The nanobody covers a mostly helical face of the phosphocarrier protein HPr from Bacillota, together with the loops beside it. One part of this surface is polar, with a histidine and prominent arginines, and the other is a hydrophobic patch of isoleucine, valine and methionine. All structures and binding effects here are predicted by computer, not measured.

Target sequence: MITFQYTVKSHMGLHARPASDLSAMARTFSSTITVYSRQRSANVRRIVELMEINVGRNEILLFEIEGSDEQQAADELRRYCERRL

Starting nanobody: EVQLLESGGGEVQPGGSLRLSCAASGFTFSTYYMSWYRQAPGKQREWVSVILPGGETKYAESVKGRFTISRDNAKNTLYLQMSSLRAEDTAVYYCTSDDQLDDYSVYYRTYWGQGTLVTVKP

Here is the predicted structure of the unmutated complex.
């Protein structure tokens, strides 16, 4: 299991486009990817759950990645966050 | 210049219906992600629904089965049909759009309307 934190820098946080991108990315890996913010969590494959965690700028995302390809998934996820979030 | 103008808000009794409209201009409407958000007094803004460029729709669990998002690409208009309204649906409703893609930007741009008030009377 890999965990990492990311502080959201985008003004709009996890709005429709980033949530769609993350969901699509998560579906390319076999690993389970869960994101936490405050007391809410989302399976990253599920765009509705991502939209409902209502994360905004300066809030911390905690990712938990577990599976056979967890390193690859974590690397791609971190890169995406740094580019778009 | 992008503009989003919401209309259709008002007072309604519990169990009633309203249709919200959002007139959009200044971008290629059919290729954008379009969403509704709402904000009740003293609460954080929350997502309500999204319609993707391909027409797929998604809803927050609290409104699923009661609200229907739609778009008319010929009129550049987004709709939210609300039914079975409850007091908890009282909020200012915002129309939003996500930029299709500006690959030269670090972050996607999101545009917001000024909002339209929906009040469900007790």
């Amino acid at each position: 299991m890999i965990t990492f934190q990311y502080t959201v820098k985008s003004h709009m946080g996890l709005h429709a486009r980033p949530a769609s991108d993350l969901s699509a990315m998560a579906r390319t890996f076999s690993s389970t990817i869960t994101v936490y913010s405050r007391q809410r969590s989302a399976n990253v494959r599920r765009i509705v759950e991502l939209m409902e965690i209502n994360v905004g700028r300066n809030e911390i995302l905690l990712f938990e990645i577990e599976g056979s390809d967890e390193q690859q998934a974590a690397d791609e996820l971190r890169r995406y966050c740094e580019r778009r979030l | 210049e992008v503009q989003l103008l919401e209309s259709g808000g008002g007072e309604v009794q519990p169990g009633g219906s309203l249709r919200l409209s959002c007139a959009a201009s200044g971008f290629t409407f059919s290729t954008y992600y379009m969403s509704w958000y709402r904000q009740a007094p003293g609460k954080q803004r929350e997502w309500v629904s999204v319609i993707l460029p391909g027409g797929e729709t998604k809803y927050a669990e609290s409104v699923k089965g009661r609200f229907t998002i739609s778009r008319d690409n010929a009129k550049n208009t987004l709709y939210l049909q609300m039914s079975s309204l409850r007091a908890e649906d009282t909020a200012v409703y915002y129309c939003t759009s996500d930029d299709q893609l500006d690959d030269y930007s670090v972050y996607y741009r999101t545009y917001w309307g000024q909002g339209t008030l929906v009040t469900v009377k007790p």

Numbering runs sequentially along each chain and follows no antibody scheme. At the start, the binder's Trp47 and Lys58 cover the hydrophobic patch (Ile47, Val48 and Met51 of HPr), and its Tyr33 lies on the helix beginning at HPr Ala16. CDR3 reaches from HPr Met12, His15 and Arg17 across to Arg84. Each mutant is built on and compared with the template, the best design so far, which is initially the starting nanobody.

Asp98Glu, in CDR3, ranks about level with the template and is not kept. Asp98 rests against HPr His15 and Arg17, hydrogen bonding to His15 and to the backbone of Ala16 and Arg17. Glutamate preserves these bonds, which suggests that the site can accommodate an extra methylene when the carboxylate remains.

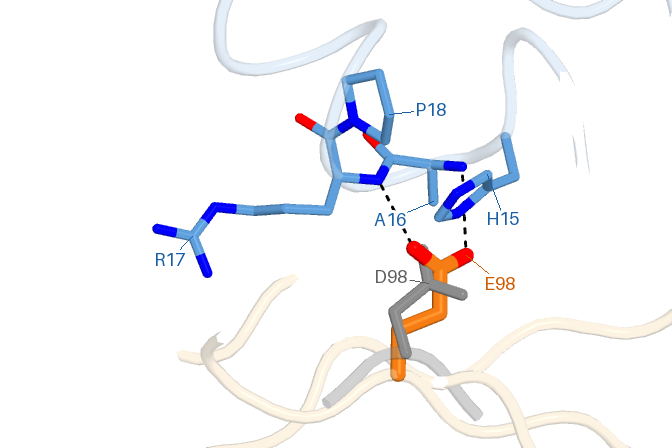
Asp98Glu beside HPr His15, Ala16, Arg17 and Pro18, with the old side chain in gray, the new one in orange and target residues in blue. Each close-up shows one of several predicted models, with close polar atoms joined by dashes; some don't hold up in repeat predictions, and the text doesn't count them.

The mutant combining Tyr59Asn in CDR2 with Tyr107Phe and Tyr108Val in CDR3 ranks far worse, and its placement on HPr is uncertain. In the template, Tyr59 only grazes HPr Val48, while Tyr107 lies against Lys9, Ser10, Arg84 and Leu85. The binder's Tyr108 covers HPr His15, Arg17 and Pro18 and hydrogen bonds to Asp21 and Arg84. Valine has neither that reach nor a hydroxyl, a plausible cost, although the three replacements cannot be separated.

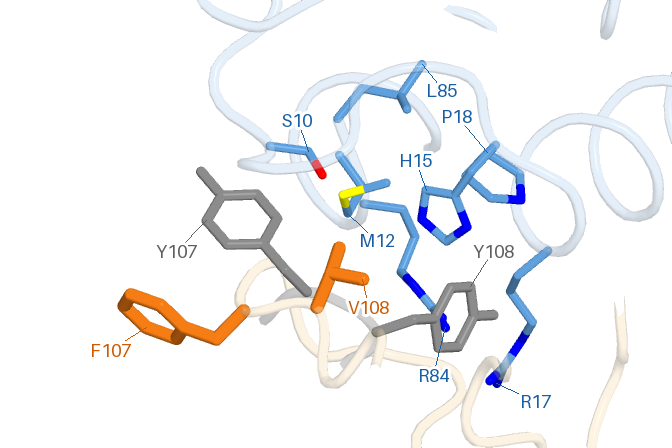
Tyr108Val and Tyr107Phe, with HPr Ser10, His15, Arg17 and Arg84 among the surrounding residues.

Asp98Phe is computed to be strongly unfavorable. No reliable complex emerges, so the explanation rests on the old contacts. A carboxylate suits the exposed backbone amides at the start of a helix, here those of HPr Ala16 and Arg17, and a phenyl ring probably crowds this spot while leaving them unsatisfied.

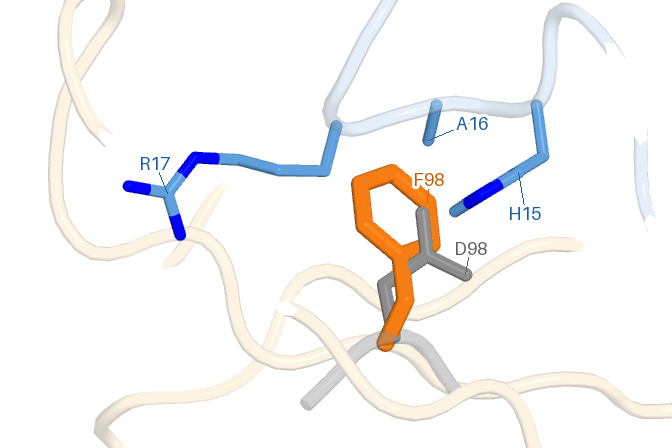
Asp98Phe laid onto the template's pose, next to HPr His15, Ala16 and Arg17.

Together, Tyr59Ile, Asp98Met and Tyr107Ile rank far worse, with no dependable binding geometry. The mutant gives up both the carboxylate facing HPr His15 and the ring lying between HPr Ser10 and Leu85. Either loss could matter, and a contribution from binder position 59 cannot be excluded.

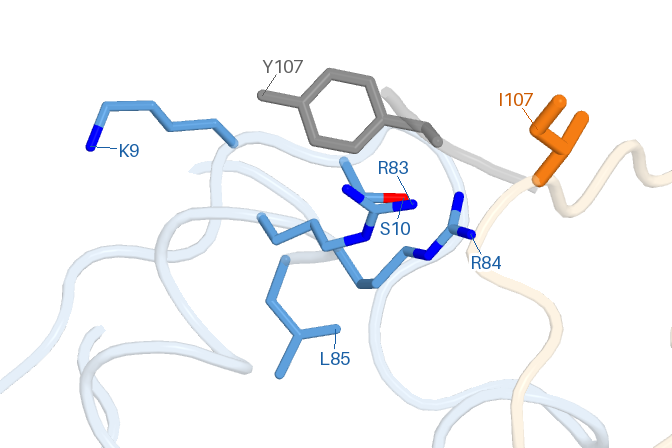
Tyr107Ile among HPr Lys9, Ser10, Arg83, Arg84 and Leu85.

With Asp98Trp, the design ranks far worse and cannot be placed with confidence. The bulky indole is no substitute for aspartate as a hydrogen bond acceptor. Read alongside glutamate and phenylalanine, it points to a site that favors a modestly sized acidic group.

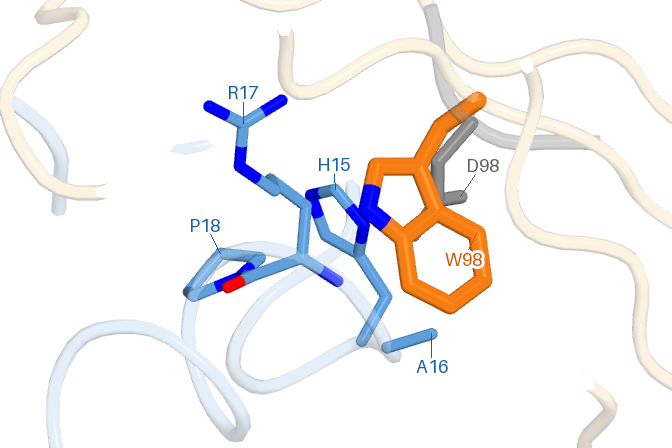
Asp98Trp superimposed on the template's pose, with HPr His15, Ala16, Arg17 and Pro18.

Tyr33Ala, in CDR1, is computed to be highly unfavorable and leaves the binding mode unresolved. The tyrosine lies along HPr Ala16, Arg17 and Ser20 and hydrogen bonds to the serine. A methyl group presumably offers too little in place of that surface and polarity, at least in this template.

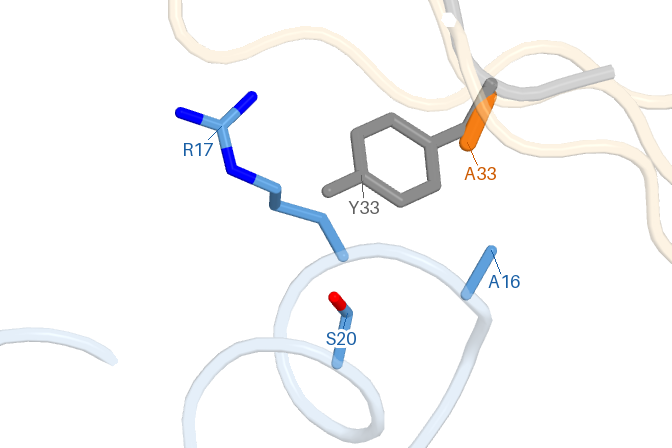
Tyr33Ala facing HPr Ala16, Arg17 and Ser20.

The single replacement Tyr107Asn ranks far worse, without a trustworthy model of the complex. This isolates a position previously changed only in combination. The tyrosine's contacts with HPr Lys9, Ser10, Arg84 and Leu85 are all packing, and a short polar amide probably cannot span these two stretches of the target as a broad ring does.

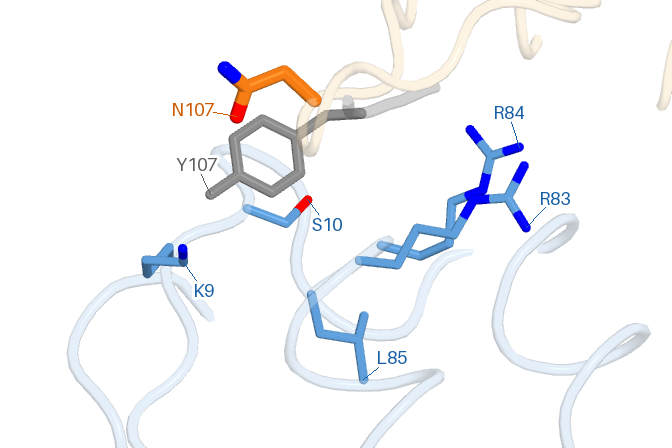
Tyr107Asn with HPr Lys9, Ser10, Arg83, Arg84 and Leu85.

Gln100Ala, in CDR3, ranks better and becomes the template. Glutamine only brushes HPr Arg17, whereas alanine hydrogen bonds to it through the backbone. The binder's Asp99 backbone and Tyr108 also gain bonds to Arg17, and its Asp103 backbone gains one to HPr Arg84, although Thr110 loses its bond to HPr His15. The smaller side chain seems to let the loop settle around the arginine, whose guanidinium is a good donor to backbone carbonyls.

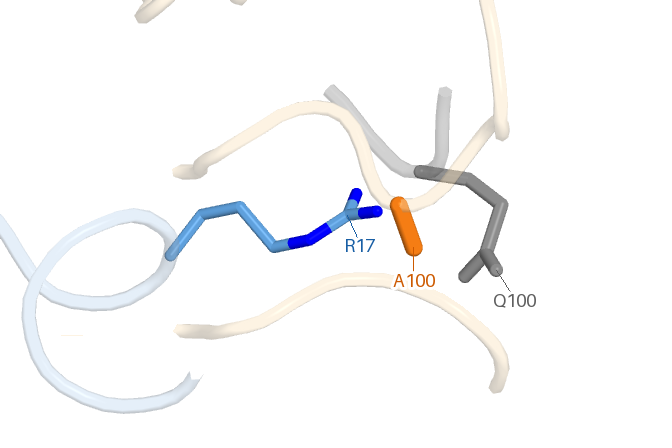
Gln100Ala next to HPr Arg17.

Thr110Val, further along CDR3, is computed to be favorable and is carried forward. Both residues sit against HPr Met12 and His15, so the contacts alone show no reason for the gain. Since the threonine no longer hydrogen bonds to His15 in this template, exchanging its hydroxyl for a methyl may give a better match to the methionine while keeping the same shape.

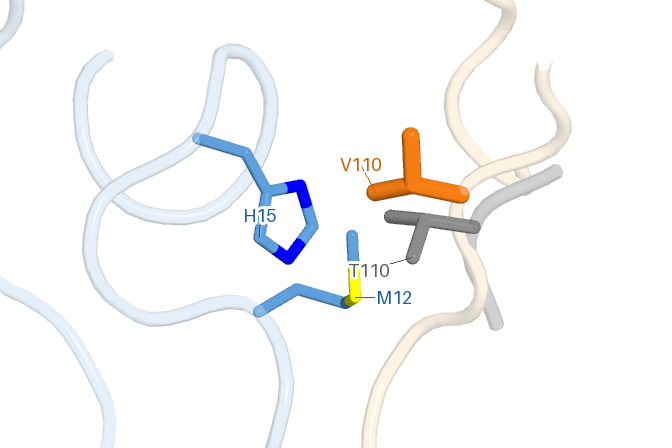
Thr110Val against HPr Met12 and His15.

The CDR3 mutant Asp103Gly ranks worse. The backbone bond from this position to HPr Arg84 disappears, and glycine makes no lasting contact. The binder also loses the Tyr108 bond to HPr Arg17 and the Tyr104 contact with Arg83. New contacts, including Gln44 with HPr Asn54 and Leu101 with HPr Arg84, apparently do not compensate. Glycine may leave the loop too flexible.

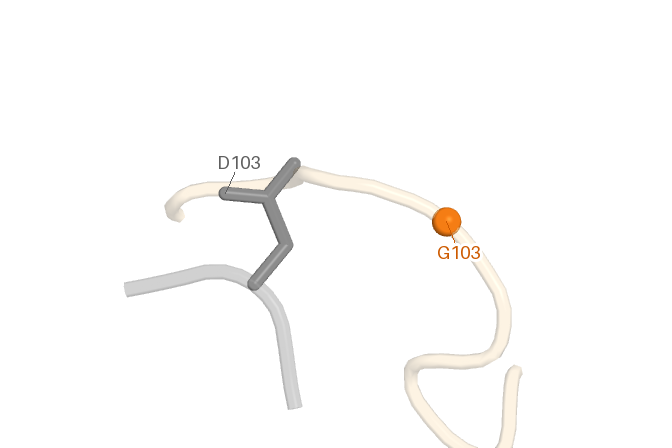
Asp103Gly, with the old binder laid onto the new pose and no HPr residue near enough to draw.

Tyr104Thr leaves the ranking essentially unchanged, and the template stays as it is. Tyrosine leans on HPr Arg83, while threonine has no persistent partner on the target. That contact therefore appears dispensable, in contrast to the packing of nearby Tyr107 in the same binder loop.

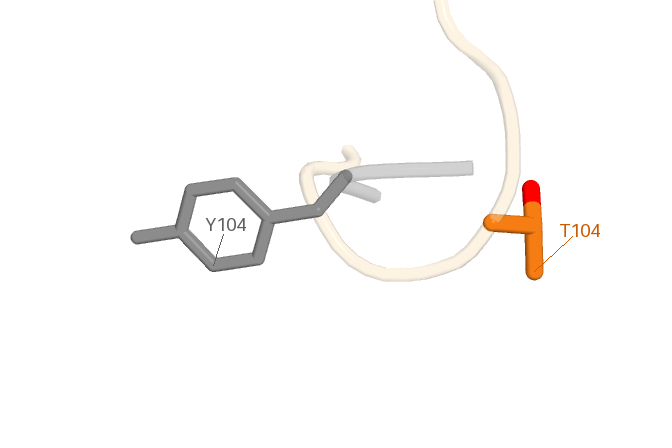
Tyr104Thr, with the old binder superimposed on the new pose and no HPr residue within drawing distance.

Made together, Tyr33Asn, Lys58His and Leu101Tyr rank better, and all three enter the template. Asn33 keeps contact with HPr Ala16 but gives up Arg17 and Ser20. His58, in CDR2, covers HPr Ile47 and Val48 as lysine does, and Tyr101, like leucine, only skims HPr Arg17.

The gains appear elsewhere in the binder: Val50 meets HPr Met51, and HPr Arg17 acquires a bond to the Asp102 backbone and a salt bridge with Asp103. Meanwhile, Asp98 loses its packing on HPr Ala16 and its bond to the Arg17 backbone, and Tyr104 leaves HPr Arg83. The interface seems to shift toward enclosing Arg17 more fully, but this mutant alone cannot assign the credit to any one replacement.

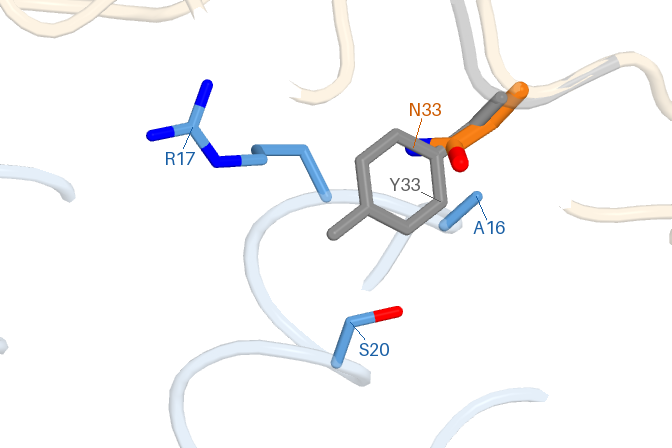
Tyr33Asn beside HPr Ala16, Arg17 and Ser20.

The reversal Tyr101Leu is computed to be strongly unfavorable. Leucine finds a contact with HPr Arg84, and Asp98 recovers its earlier contacts, but the Asp99 and Ala100 backbones release HPr Arg17 and Val50 leaves HPr Met51. Tyr101 thus matters in this template despite hardly touching the target, perhaps because it supports the shape of CDR3.

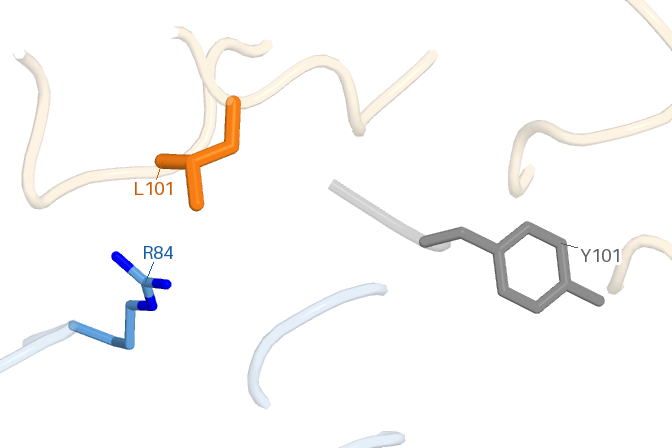
Tyr101Leu near HPr Arg84, with the old binder laid onto the new pose.

Ala100Ser ranks far worse than the template. The alanine's backbone bond to HPr Arg17 gives way to a marginal contact, and the binder also loses the Asp102 and Asp103 links to that arginine and the Val50 contact with HPr Met51. Serine is nearly as small as alanine, so size alone is an unlikely explanation. A polar side chain here, whether serine or glutamine, may favor a different loop conformation.

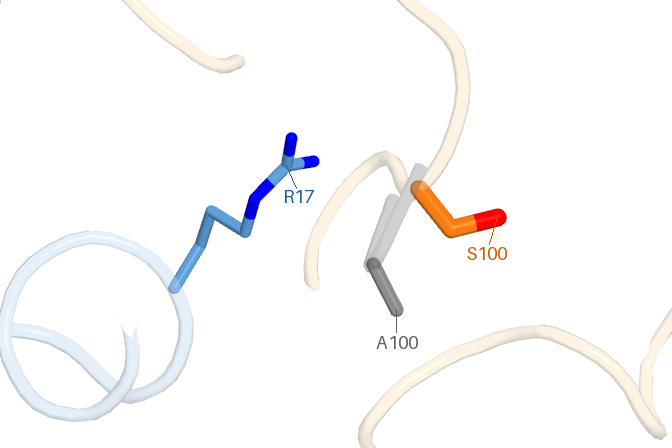
Ala100Ser alongside HPr Arg17.

The combination of Tyr101Leu, Tyr107Leu and Val110Thr is computed to be very unfavorable. Leu101 makes no stable contact, and Leu107 only grazes HPr Arg83 and Arg84, where tyrosine rests on Ser10, Arg84 and Leu85. Thr110 regains its hydrogen bond to HPr His15, but the Ala100 and Asp102 backbones lose theirs to HPr Arg17. Earlier mutants make each replacement suspect, though their shares here are unknown.

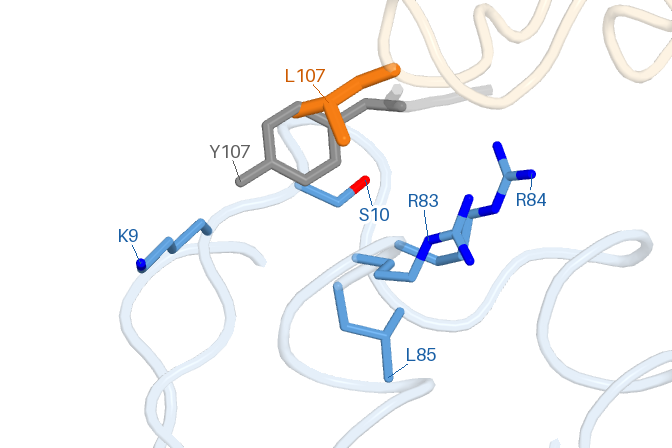
Tyr107Leu amid HPr Lys9, Ser10, Arg83, Arg84 and Leu85.

With Ala100Asp, the ranking is far worse. Aspartate forms a salt bridge with HPr Arg17, but the backbone bonds from binder positions 99, 100 and 102 to that arginine are lost, as is the Val50 contact with HPr Met51. The new charge pair seems to be worth less than the loop arrangement it displaces, consistent with alanine outranking glutamine and serine.

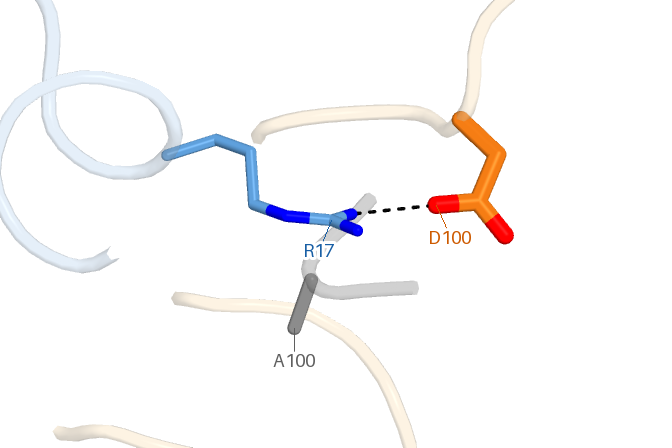
Ala100Asp and HPr Arg17, with the old binder overlaid on the new pose.

A mutant carrying Asn33Phe, Asp99Val and Val110Thr ranks far worse and yields no credible bound arrangement. In the template, Asn33 touches HPr Ala16, the Asp99 backbone bonds to HPr Arg17, and Val110 lies on HPr Met12 and His15. A branched valine at position 99 might distort the loop, but the cause cannot be traced to one replacement.

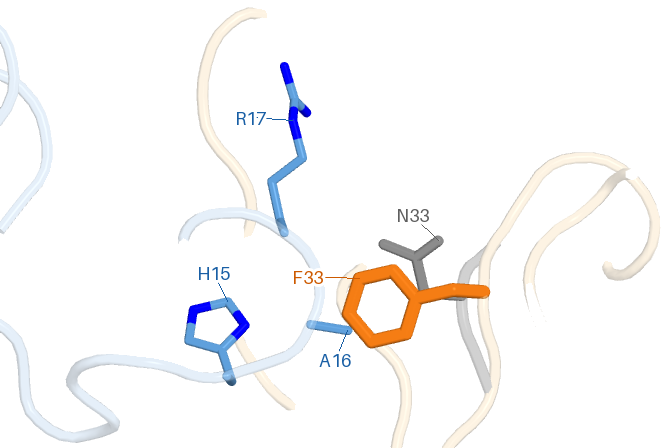
Asn33Phe laid onto the template's pose, near HPr His15, Ala16 and Arg17.

The best design overall is the template carrying Tyr33Asn, Lys58His, Gln100Ala, Leu101Tyr and Thr110Val. It ranks far better than the starting nanobody, and its interface is predicted with confidence.

Final nanobody: EVQLLESGGGEVQPGGSLRLSCAASGFTFSTYNMSWYRQAPGKQREWVSVILPGGETHYAESVKGRFTISRDNAKNTLYLQMSSLRAEDTAVYYCTSDDAYDDYSVYYRVYWGQGTLVTVKP

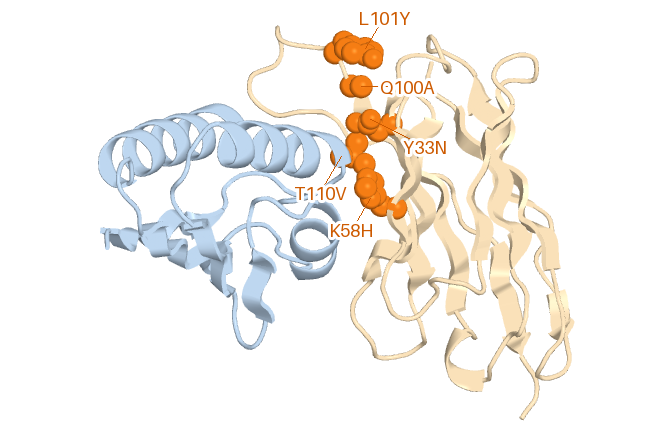
The whole final complex, with HPr in pale blue, the nanobody in pale orange and the side chains that differ from the start as orange spheres.

Against this target, the predictions favor a CDR3 that gathers around HPr Arg17 and Arg84, largely through its backbone. Binder positions 99, 100 and 102 bond to the former, positions 103, 105 and 106 bond to the latter, and Asp103 adds a salt bridge to Arg17. This arrangement fares best with alanine at 100 and tyrosine at 101. Around it, the preferred binder residues are a carboxylate at 98 for HPr His15 and the adjoining helix, tyrosine at 107 for broad packing, and nonpolar valine at 110 beside HPr Met12. The binder's Tyr108 links both arginines and HPr Asp21, though it is never replaced alone.

On the hydrophobic patch, the modelled cover comes from the binder's Trp47, Val50 and His58. Both His58 and Asn33 are supported only as part of a combination, while position 104 tolerates the loss of its ring. The predictions argue against bulky aromatics at 98, alanine at 33, polar or charged side chains at 100, glycine at 103 and a small polar residue at 107, and more generally against new contacts that come at the expense of the loop's backbone hold on HPr Arg17.